# Tuning a minibinder against peptide deformylase

The starting design was a 64-residue minibinder modelled against peptide deformylase from an unclassified deltaproteobacterium. All structures and binding effects described here came from computation, with nothing measured.

Target sequence: MALLEILKYPHPLLKKKCEKVERIDEEVRRLIQDMRETIYHASGIGLAACQVGIPRRIIVVDVTPIDPEKDFFALVNPEVISEEGEMEHEEGCLSVPDCSEKVKRKEKILVRGLSPEGNMIEVSGEGILAIALQHEIDHINGMLILDRISRLKREIYRNKLKKERRKEEKS

Starting binder: QPPRERRILYMMNGYEPLLVDAQGRRTIVRLDPEEVSEAEARRIFEAILDALRAQGFDVRELKL

Backbone model:
Amino acid sequence: MALLEILKYPHPLLKKKCEKVERIDEEVRRLIQDMRETIYHASGIGLAACQVGIPRRIIVVDVTPIDPEKDFFALVNPEVISEEGEMEHEEGCLSVPDCSEKVKRKEKILVRGLSPEGNMIEVSGEGILAIALQHEIDHINGMLILDRISRLKREIYRNKLKKERRKEEKS
Amino acid sequence: QPPRERRILYMMNGYEPLLVDAQGRRTIVRLDPEEVSEAEARRIFEAILDALRAQGFDVRELKL
């Protein structure tokens, strides 16, 4: 069981459409457990495998810090079955440091995927759970919160990042 | 790193942002939209976070 390195924008894997998992084996189950430990240590409520360098369609969600009646879960090959409503909520991302912006999301969502045990399951979510599911599914489709904010805000962030890199090079 | 027993997690949520302490106790900070704008509510909550940091808490945002 290991803490995984979380990749940061502009790492190219964060923009890649992830590969479907053909078979759930022990390697996949071990990755899911490592991702669980990784989000716990990083104070995250969601993580996609591409964020830890594995471009496969695997996500984990743990909203228990906000809603203790929920549980940690993982979905392999998740697919949105239905969605309704709209809301805005401020989102931060483990892979986009120092970015916290309002993002428009569907208020309710139904997602289907495989459990780590290989069973087809459906997860219905609303509120923060719906937001987390949409955020993580974006990752496996190569989408970041930067792609869901205005072009102006995105360029401001990119310029800030270039400026910080120049400062680090001069040190 | 500060000990985990002094960790506070937070999530922005407009007029009702959330704090979670190391014991898992949740506090909703309720701000009155008739008294303050959302931008003012954010600044007030950020001031609360800064006060907690000044007291030695390890304050971290819950991230997606």

The binder laid its C-terminal tail into the target. Leu62 rested against target Ile45, Pro65 and Ile66, Lys63 paired backbone to backbone with target Ser43 and Ile45, and Leu64 sat among target Ile45, Glu91, Ala132 and His135. Nearby, the binder's strands covered target Ile66 and His89, while its Glu38 and Arg42 formed salt bridges with target Lys102 and Glu90, respectively.

Each round mutated the reference, meaning the best design up to that point, and was compared with it.

## The tail and its pocket

Once P17A + E61Q was introduced in round 1, the predicted interaction strengthened. Binder Glu61 had only grazed target Ser43 and Ser100, whereas Gln61 hydrogen-bonded to Ser100. Binder Asn13 also gained a bond to the backbone of target Glu90, though Met12 loosened from that residue. Position 17 made no lasting contact before or after. A neutral amide may suit this acidic neighbourhood, but the mutations were not separated. Both were carried forward.

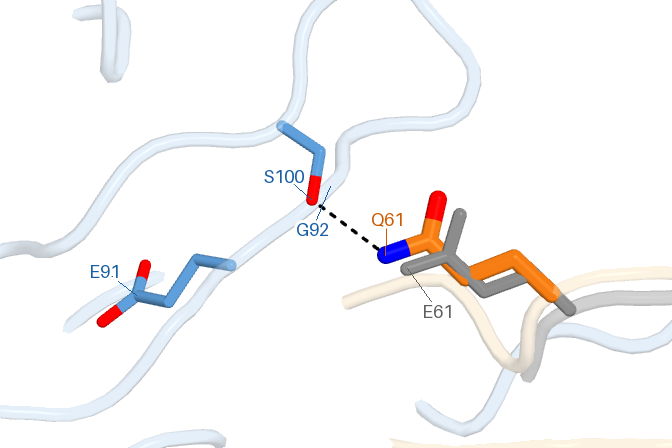
E61Q beside target Glu91, Gly92 and Ser100, with the old side chain in gray, the new one in orange and target residues in blue. Throughout, dashed lines are the polar contacts of just the one model drawn; some don't hold up in repeat predictions, and the text doesn't count them.

Per the model, binding moved upward with L64F in round 2. Binder Phe64 kept leucine's contacts with target Ile45, Glu91, Ile131, Ala132 and His135, along with the backbone pairing to Gly92. It also reached Ile128, and its backbone bonded to His135. The larger ring probably filled this mostly hydrophobic pocket more completely, and it joined the reference.

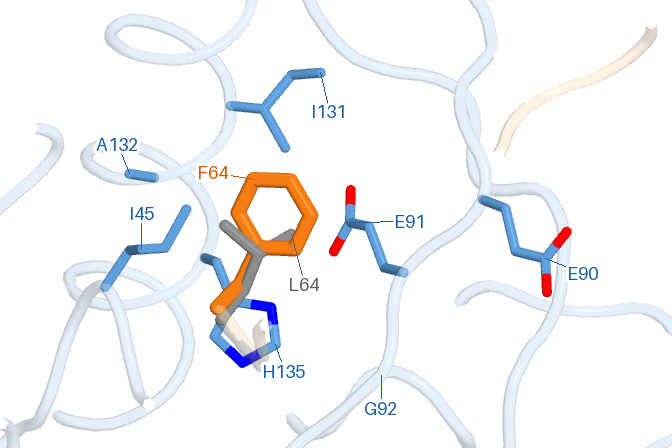
L64F among target Ile45, Glu90, Glu91, Gly92, Ile131, Ala132 and His135.

Were the binder to take on round 3's N13D + E38R + L62I + F64I, the expected result would be a large loss of binding. Binder Ile64 fell short of target Ile128 and Ile131, and Ile62 traded Pro65 for Ile45. Arg38 replaced a salt bridge with a positive charge beside target Lys102. Asp13 gained its own bridge to that lysine, but the combination lost out, plausibly through repulsion and an underfilled pocket.

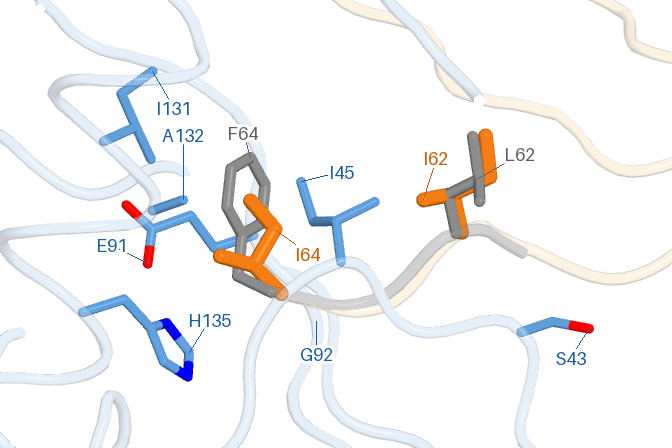
F64I and L62I with target Ser43, Ile45, Glu91, Gly92, Ile131, Ala132 and His135.

Predicted affinity for the L18M + E38Q + R60I + F64A variant went down sharply in round 4. Binder Ala64 retained only target Ile45, His135 and the Gly92 pairing. Gln38 reduced the Lys102 salt bridge to a hydrogen bond, Ile60 drew back from target Ser43, and Met18 still lay against Ile66. Replacing a ring with a methyl group likely hurt, though the other mutations may have contributed.

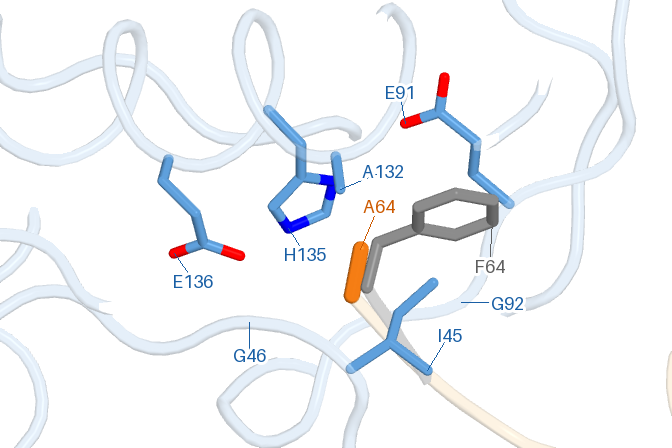
F64A with target Ile45, Gly46, Glu91, Gly92, Ala132, His135 and Glu136.

In round 5, the V20I + F64N variant's modelled binding underperformed the reference. Binder Ile20 settled against target Pro65, which valine had only brushed. Asn64 added a backbone bond to target Leu94 but gave up Glu91, Ile128, Ile131 and Ala132, suggesting that a small polar residue suited the pocket poorly. As in the previous two rounds, binder Lys63 lost its pairing with target Ser43.

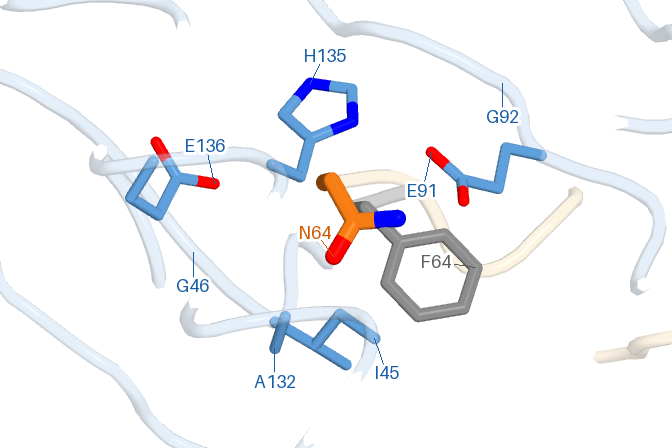
F64N with target Ile45, Gly46, Glu91, Gly92, Ala132, His135 and Glu136.

With Q61R + F64Y in place for round 6, the computed interaction weakened. Binder Tyr64 reproduced phenylalanine's contacts, and Arg61 kept the bond to target Ser100 while adding a salt bridge to Glu90, so the contacts did not explain the decline. Burying tyrosine's hydroxyl may have carried a cost, but it was not tested alone.

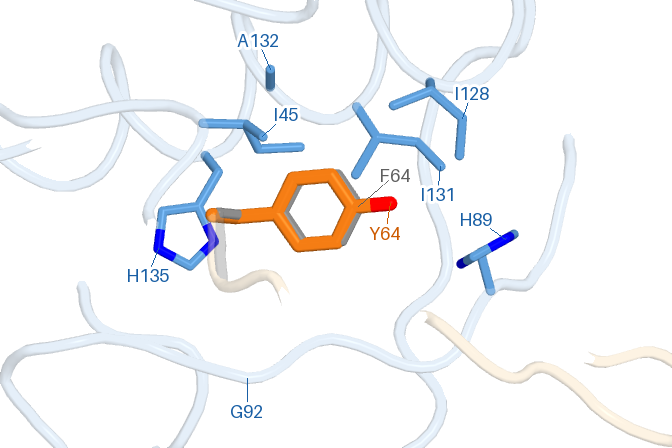
F64Y among target Ile45, His89, Gly92, Ile128, Ile131, Ala132 and His135.

In round 7, modelled binding after Q61W + L62S + K63F + F64V fell far below the reference. The binder could not be placed reliably, leaving no new contacts to interpret. The mutations had replaced consecutive residues spanning target Ser100, Ile66, Leu94 and the pocket, and any of them might have unseated the tail.

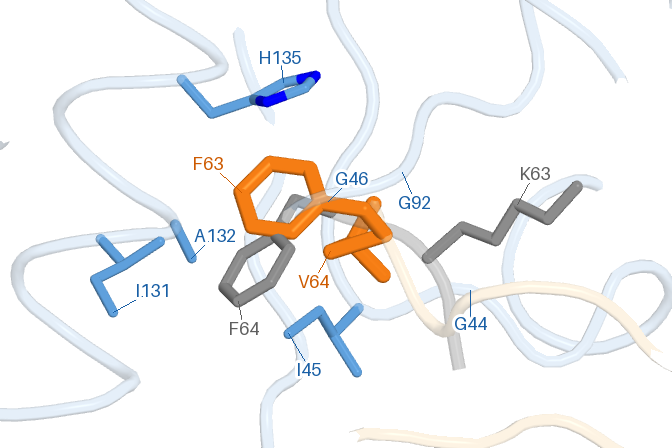
F64V and K63F with target Gly44, Ile45, Gly46, Gly92, Ile131, Ala132 and His135.

Adopting R26Y + E38T + K63D + F64L in round 8 was predicted to cost a great deal of binding. Again the position of the binder was uncertain. Leu64 had been accommodated in the starting design, which cast suspicion on the combined replacement of binder Arg26, Glu38 and Lys63, previously in contact with target Ile66, Lys102 and Leu94, respectively.

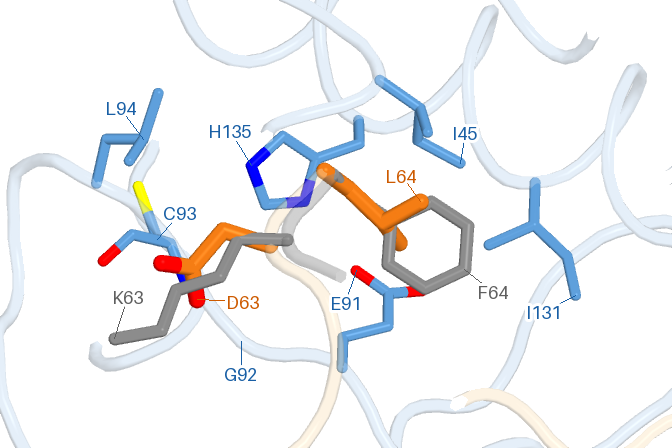
F64L and K63D with target Ile45, Glu91, Gly92, Cys93, Leu94, Ile131 and His135.

## The strands beside the tail

Predicted affinity for round 9's M12I + V29I variant stayed about the same. Binder Met12 had skimmed target His89 and Glu90, and Ile12 skimmed only Glu90. Position 29 stayed clear of the target with either side chain. These conservative, peripheral swaps apparently mattered little, and the reference was retained.

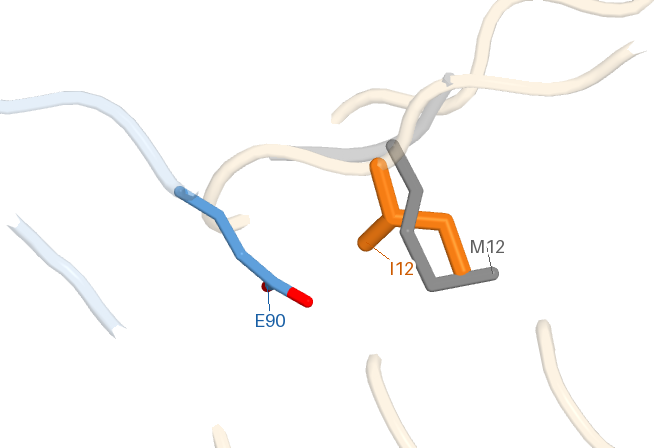
M12I beside target Glu90.

The R7W + L18M variant of round 10 greatly underperformed the reference in predicted binding. Binder Trp7 lost arginine's faint contact with target His41 and Ser43, while Met18 stayed on Ile66. Binder Arg6 picked up bonds to His41 and Ser43 and Tyr10 met Ile66, but Met11 left Ile66, and both Met11 and Asn13 came away from target His89. This suggested that the first strand had shifted unfavorably.

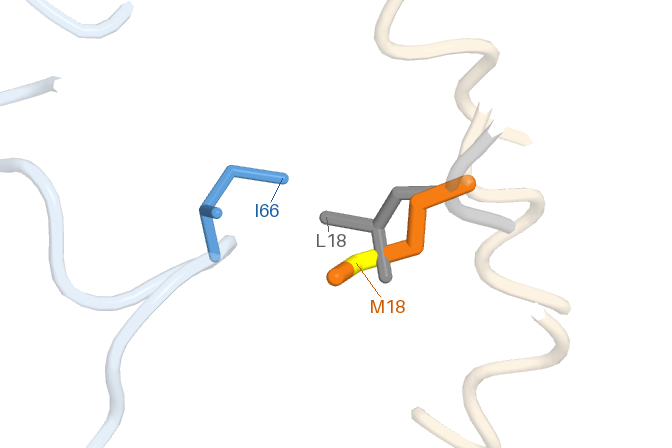
L18M beside target Ile66.

Once L9E + M12I + I28P + F57Y was introduced in round 11, the modelled interaction strengthened. Binder Leu9 had merely brushed target Ser43 and Pro65, whereas Glu9 lay against Ser43 and hydrogen-bonded to it. Binder Arg7 now bonded to Ser43 and the backbones of target Tyr40 and His41. Ile12 remained peripheral, and positions 28 and 57 made no lasting contact. A polar partner for the serine offered a plausible explanation, although no mutation was isolated. The whole set entered the reference.

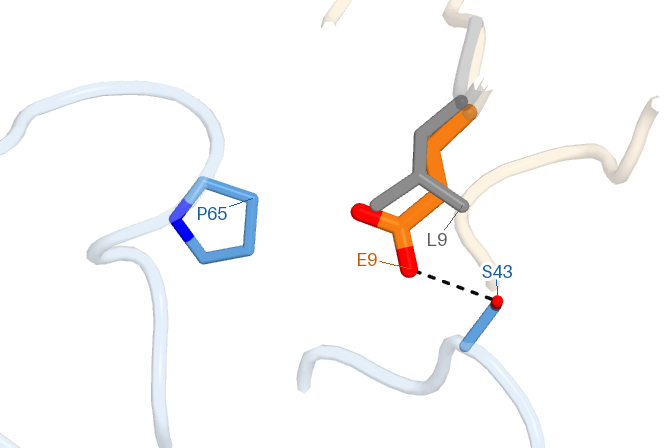
L9E beside target Ser43 and Pro65.

## Where the tail meets the target's loops

Per the model, L62T moved binding downward in round 12. Binder Leu62 had spanned target Ser43, Ile45, Pro65 and Ile66, but Thr62 held only Ile45. Binder Met11 also switched from target His89 to Ile128. The shorter, more polar threonine probably left a hydrophobic patch poorly covered.

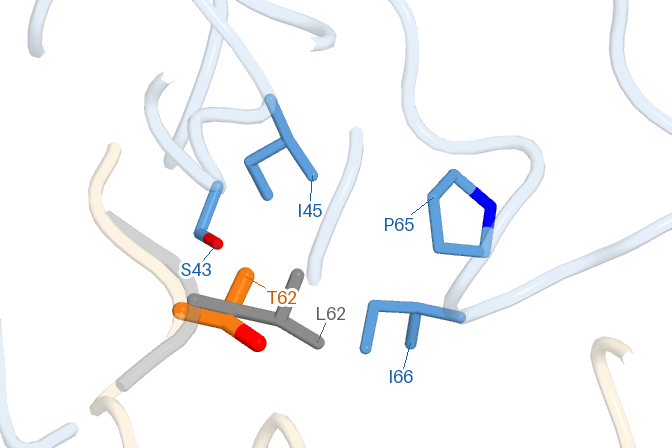
L62T with target Ser43, Ile45, Pro65 and Ile66.

Were the binder to accept round 13's E9S + R26N + E38Q + K63E, predicted binding would suffer heavily. Binder Glu63 preserved lysine's contacts and added a bond to the backbone of target Cys93, and Ser9 still bonded to Ser43. However, Gln38 lost the Lys102 salt bridge, and Asn26 exchanged arginine's hold on target Thr64, Pro65 and Pro68 for a bond to the Ile66 backbone. Binder Arg7 and Leu62 also released target Tyr40 and Ile45, respectively, so the cost may have been widely spread.

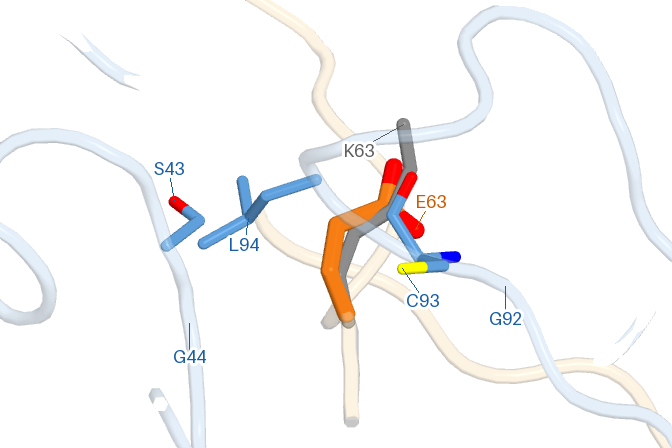
K63E with target Ser43, Gly44, Gly92, Cys93 and Leu94.

## Around the target's His89–Glu90 strand

Predicted affinity for the N13G variant went down in round 14. Binder Asn13 had leaned on target His89 and bonded to the Glu90 backbone, while glycine kept only a trace of the His89 contact. Binder Met11 reached target Ile128, but Arg7 let go of Tyr40. The asparagine side chain seemed to help fasten this edge of the interface.

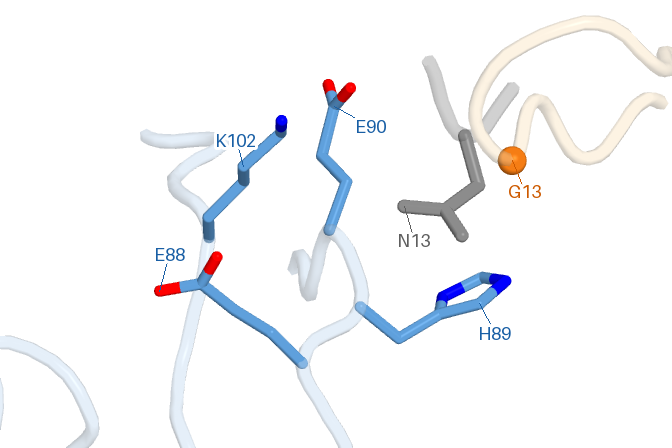
N13G with target Glu88, His89, Glu90 and Lys102.

In round 15, the N13D + L18Y + E38V + K63A variant's computed binding fell short of the reference. Binder Asp13 kept asparagine's contacts and again bridged to target Lys102, which Val38 no longer reached. Tyr18 stayed on target Ile66, and Ala63 kept its backbone pairing but lost Gly92. Bonds from binder Arg7 and Arg26 to the target backbone also lapsed. The new salt bridge apparently could not offset these changes.

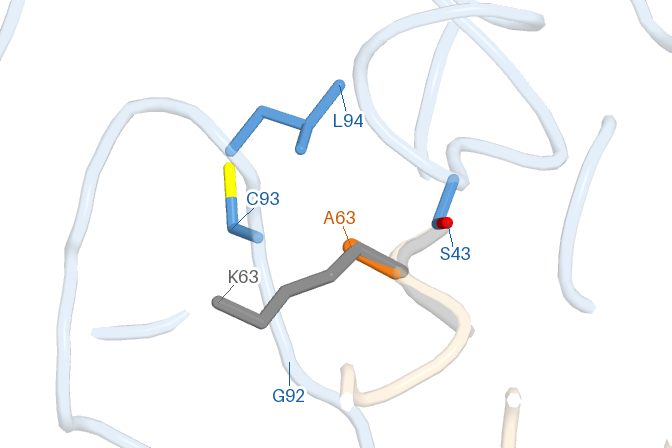
K63A with target Ser43, Gly92, Cys93 and Leu94.

With R42I + Q61P introduced in round 16, the predicted interaction weakened. Binder Ile42 could not maintain arginine's salt bridge to target Glu90, and Pro61 lost the Ser100 hydrogen bond, only grazing Ser43. Either missing polar contact could have accounted for the drop.

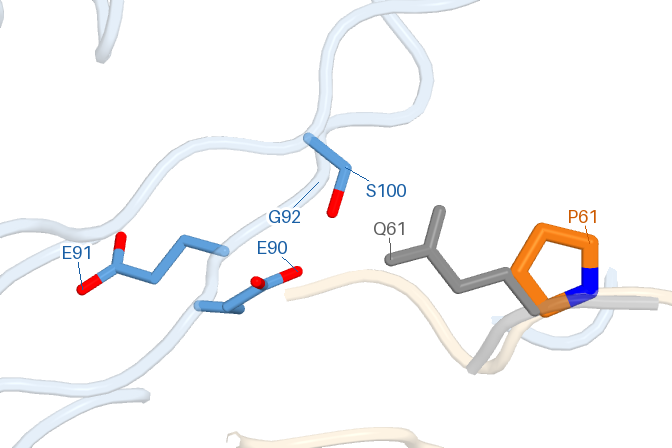
Q61P with target Glu90, Glu91, Gly92 and Ser100.

## The interface as a whole

The best design was the round 11 reference, carrying L9E + M12I + P17A + I28P + F57Y + E61Q + L64F. It was predicted to bind far better than the starting design, with a confidently modelled interface.

Final binder: QPPRERRIEYMINGYEALLVDAQGRRTPVRLDPEEVSEAEARRIFEAILDALRAQGYDVRQLKF

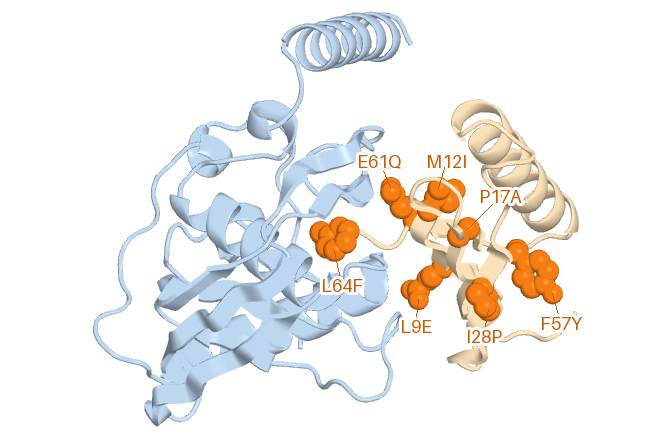
The final complex, with the target in pale blue, the binder in pale orange and side chains that differ from the start as orange spheres.

The predictions favored a tail paired through its backbone with target Ser43, Ile45 and Gly92, with phenylalanine at binder position 64 filling the pocket out to Ile128 and Ile131. They also favored leucine at 62 over target Ile45, Pro65 and Ile66, and asparagine at 13 against His89 and Glu90. These preferences had the clearest support, coming from single mutations.

Evidence from combinations pointed to polar partners around the pocket: binder Arg7, Glu9 and Arg60 near target His41 and Ser43, Gln61 at Ser100, Arg26 along Thr64 and Pro65, Glu38 opposite Lys102, and Arg42 opposite Glu90. The best design also kept binder Met11 and Leu18 on target Ile66, and Lys63 along Gly92 to Leu94. The predictions argued against small or polar residues at binder positions 62 and 64, glycine at 13, a positive charge facing target Lys102, and giving up existing salt bridges.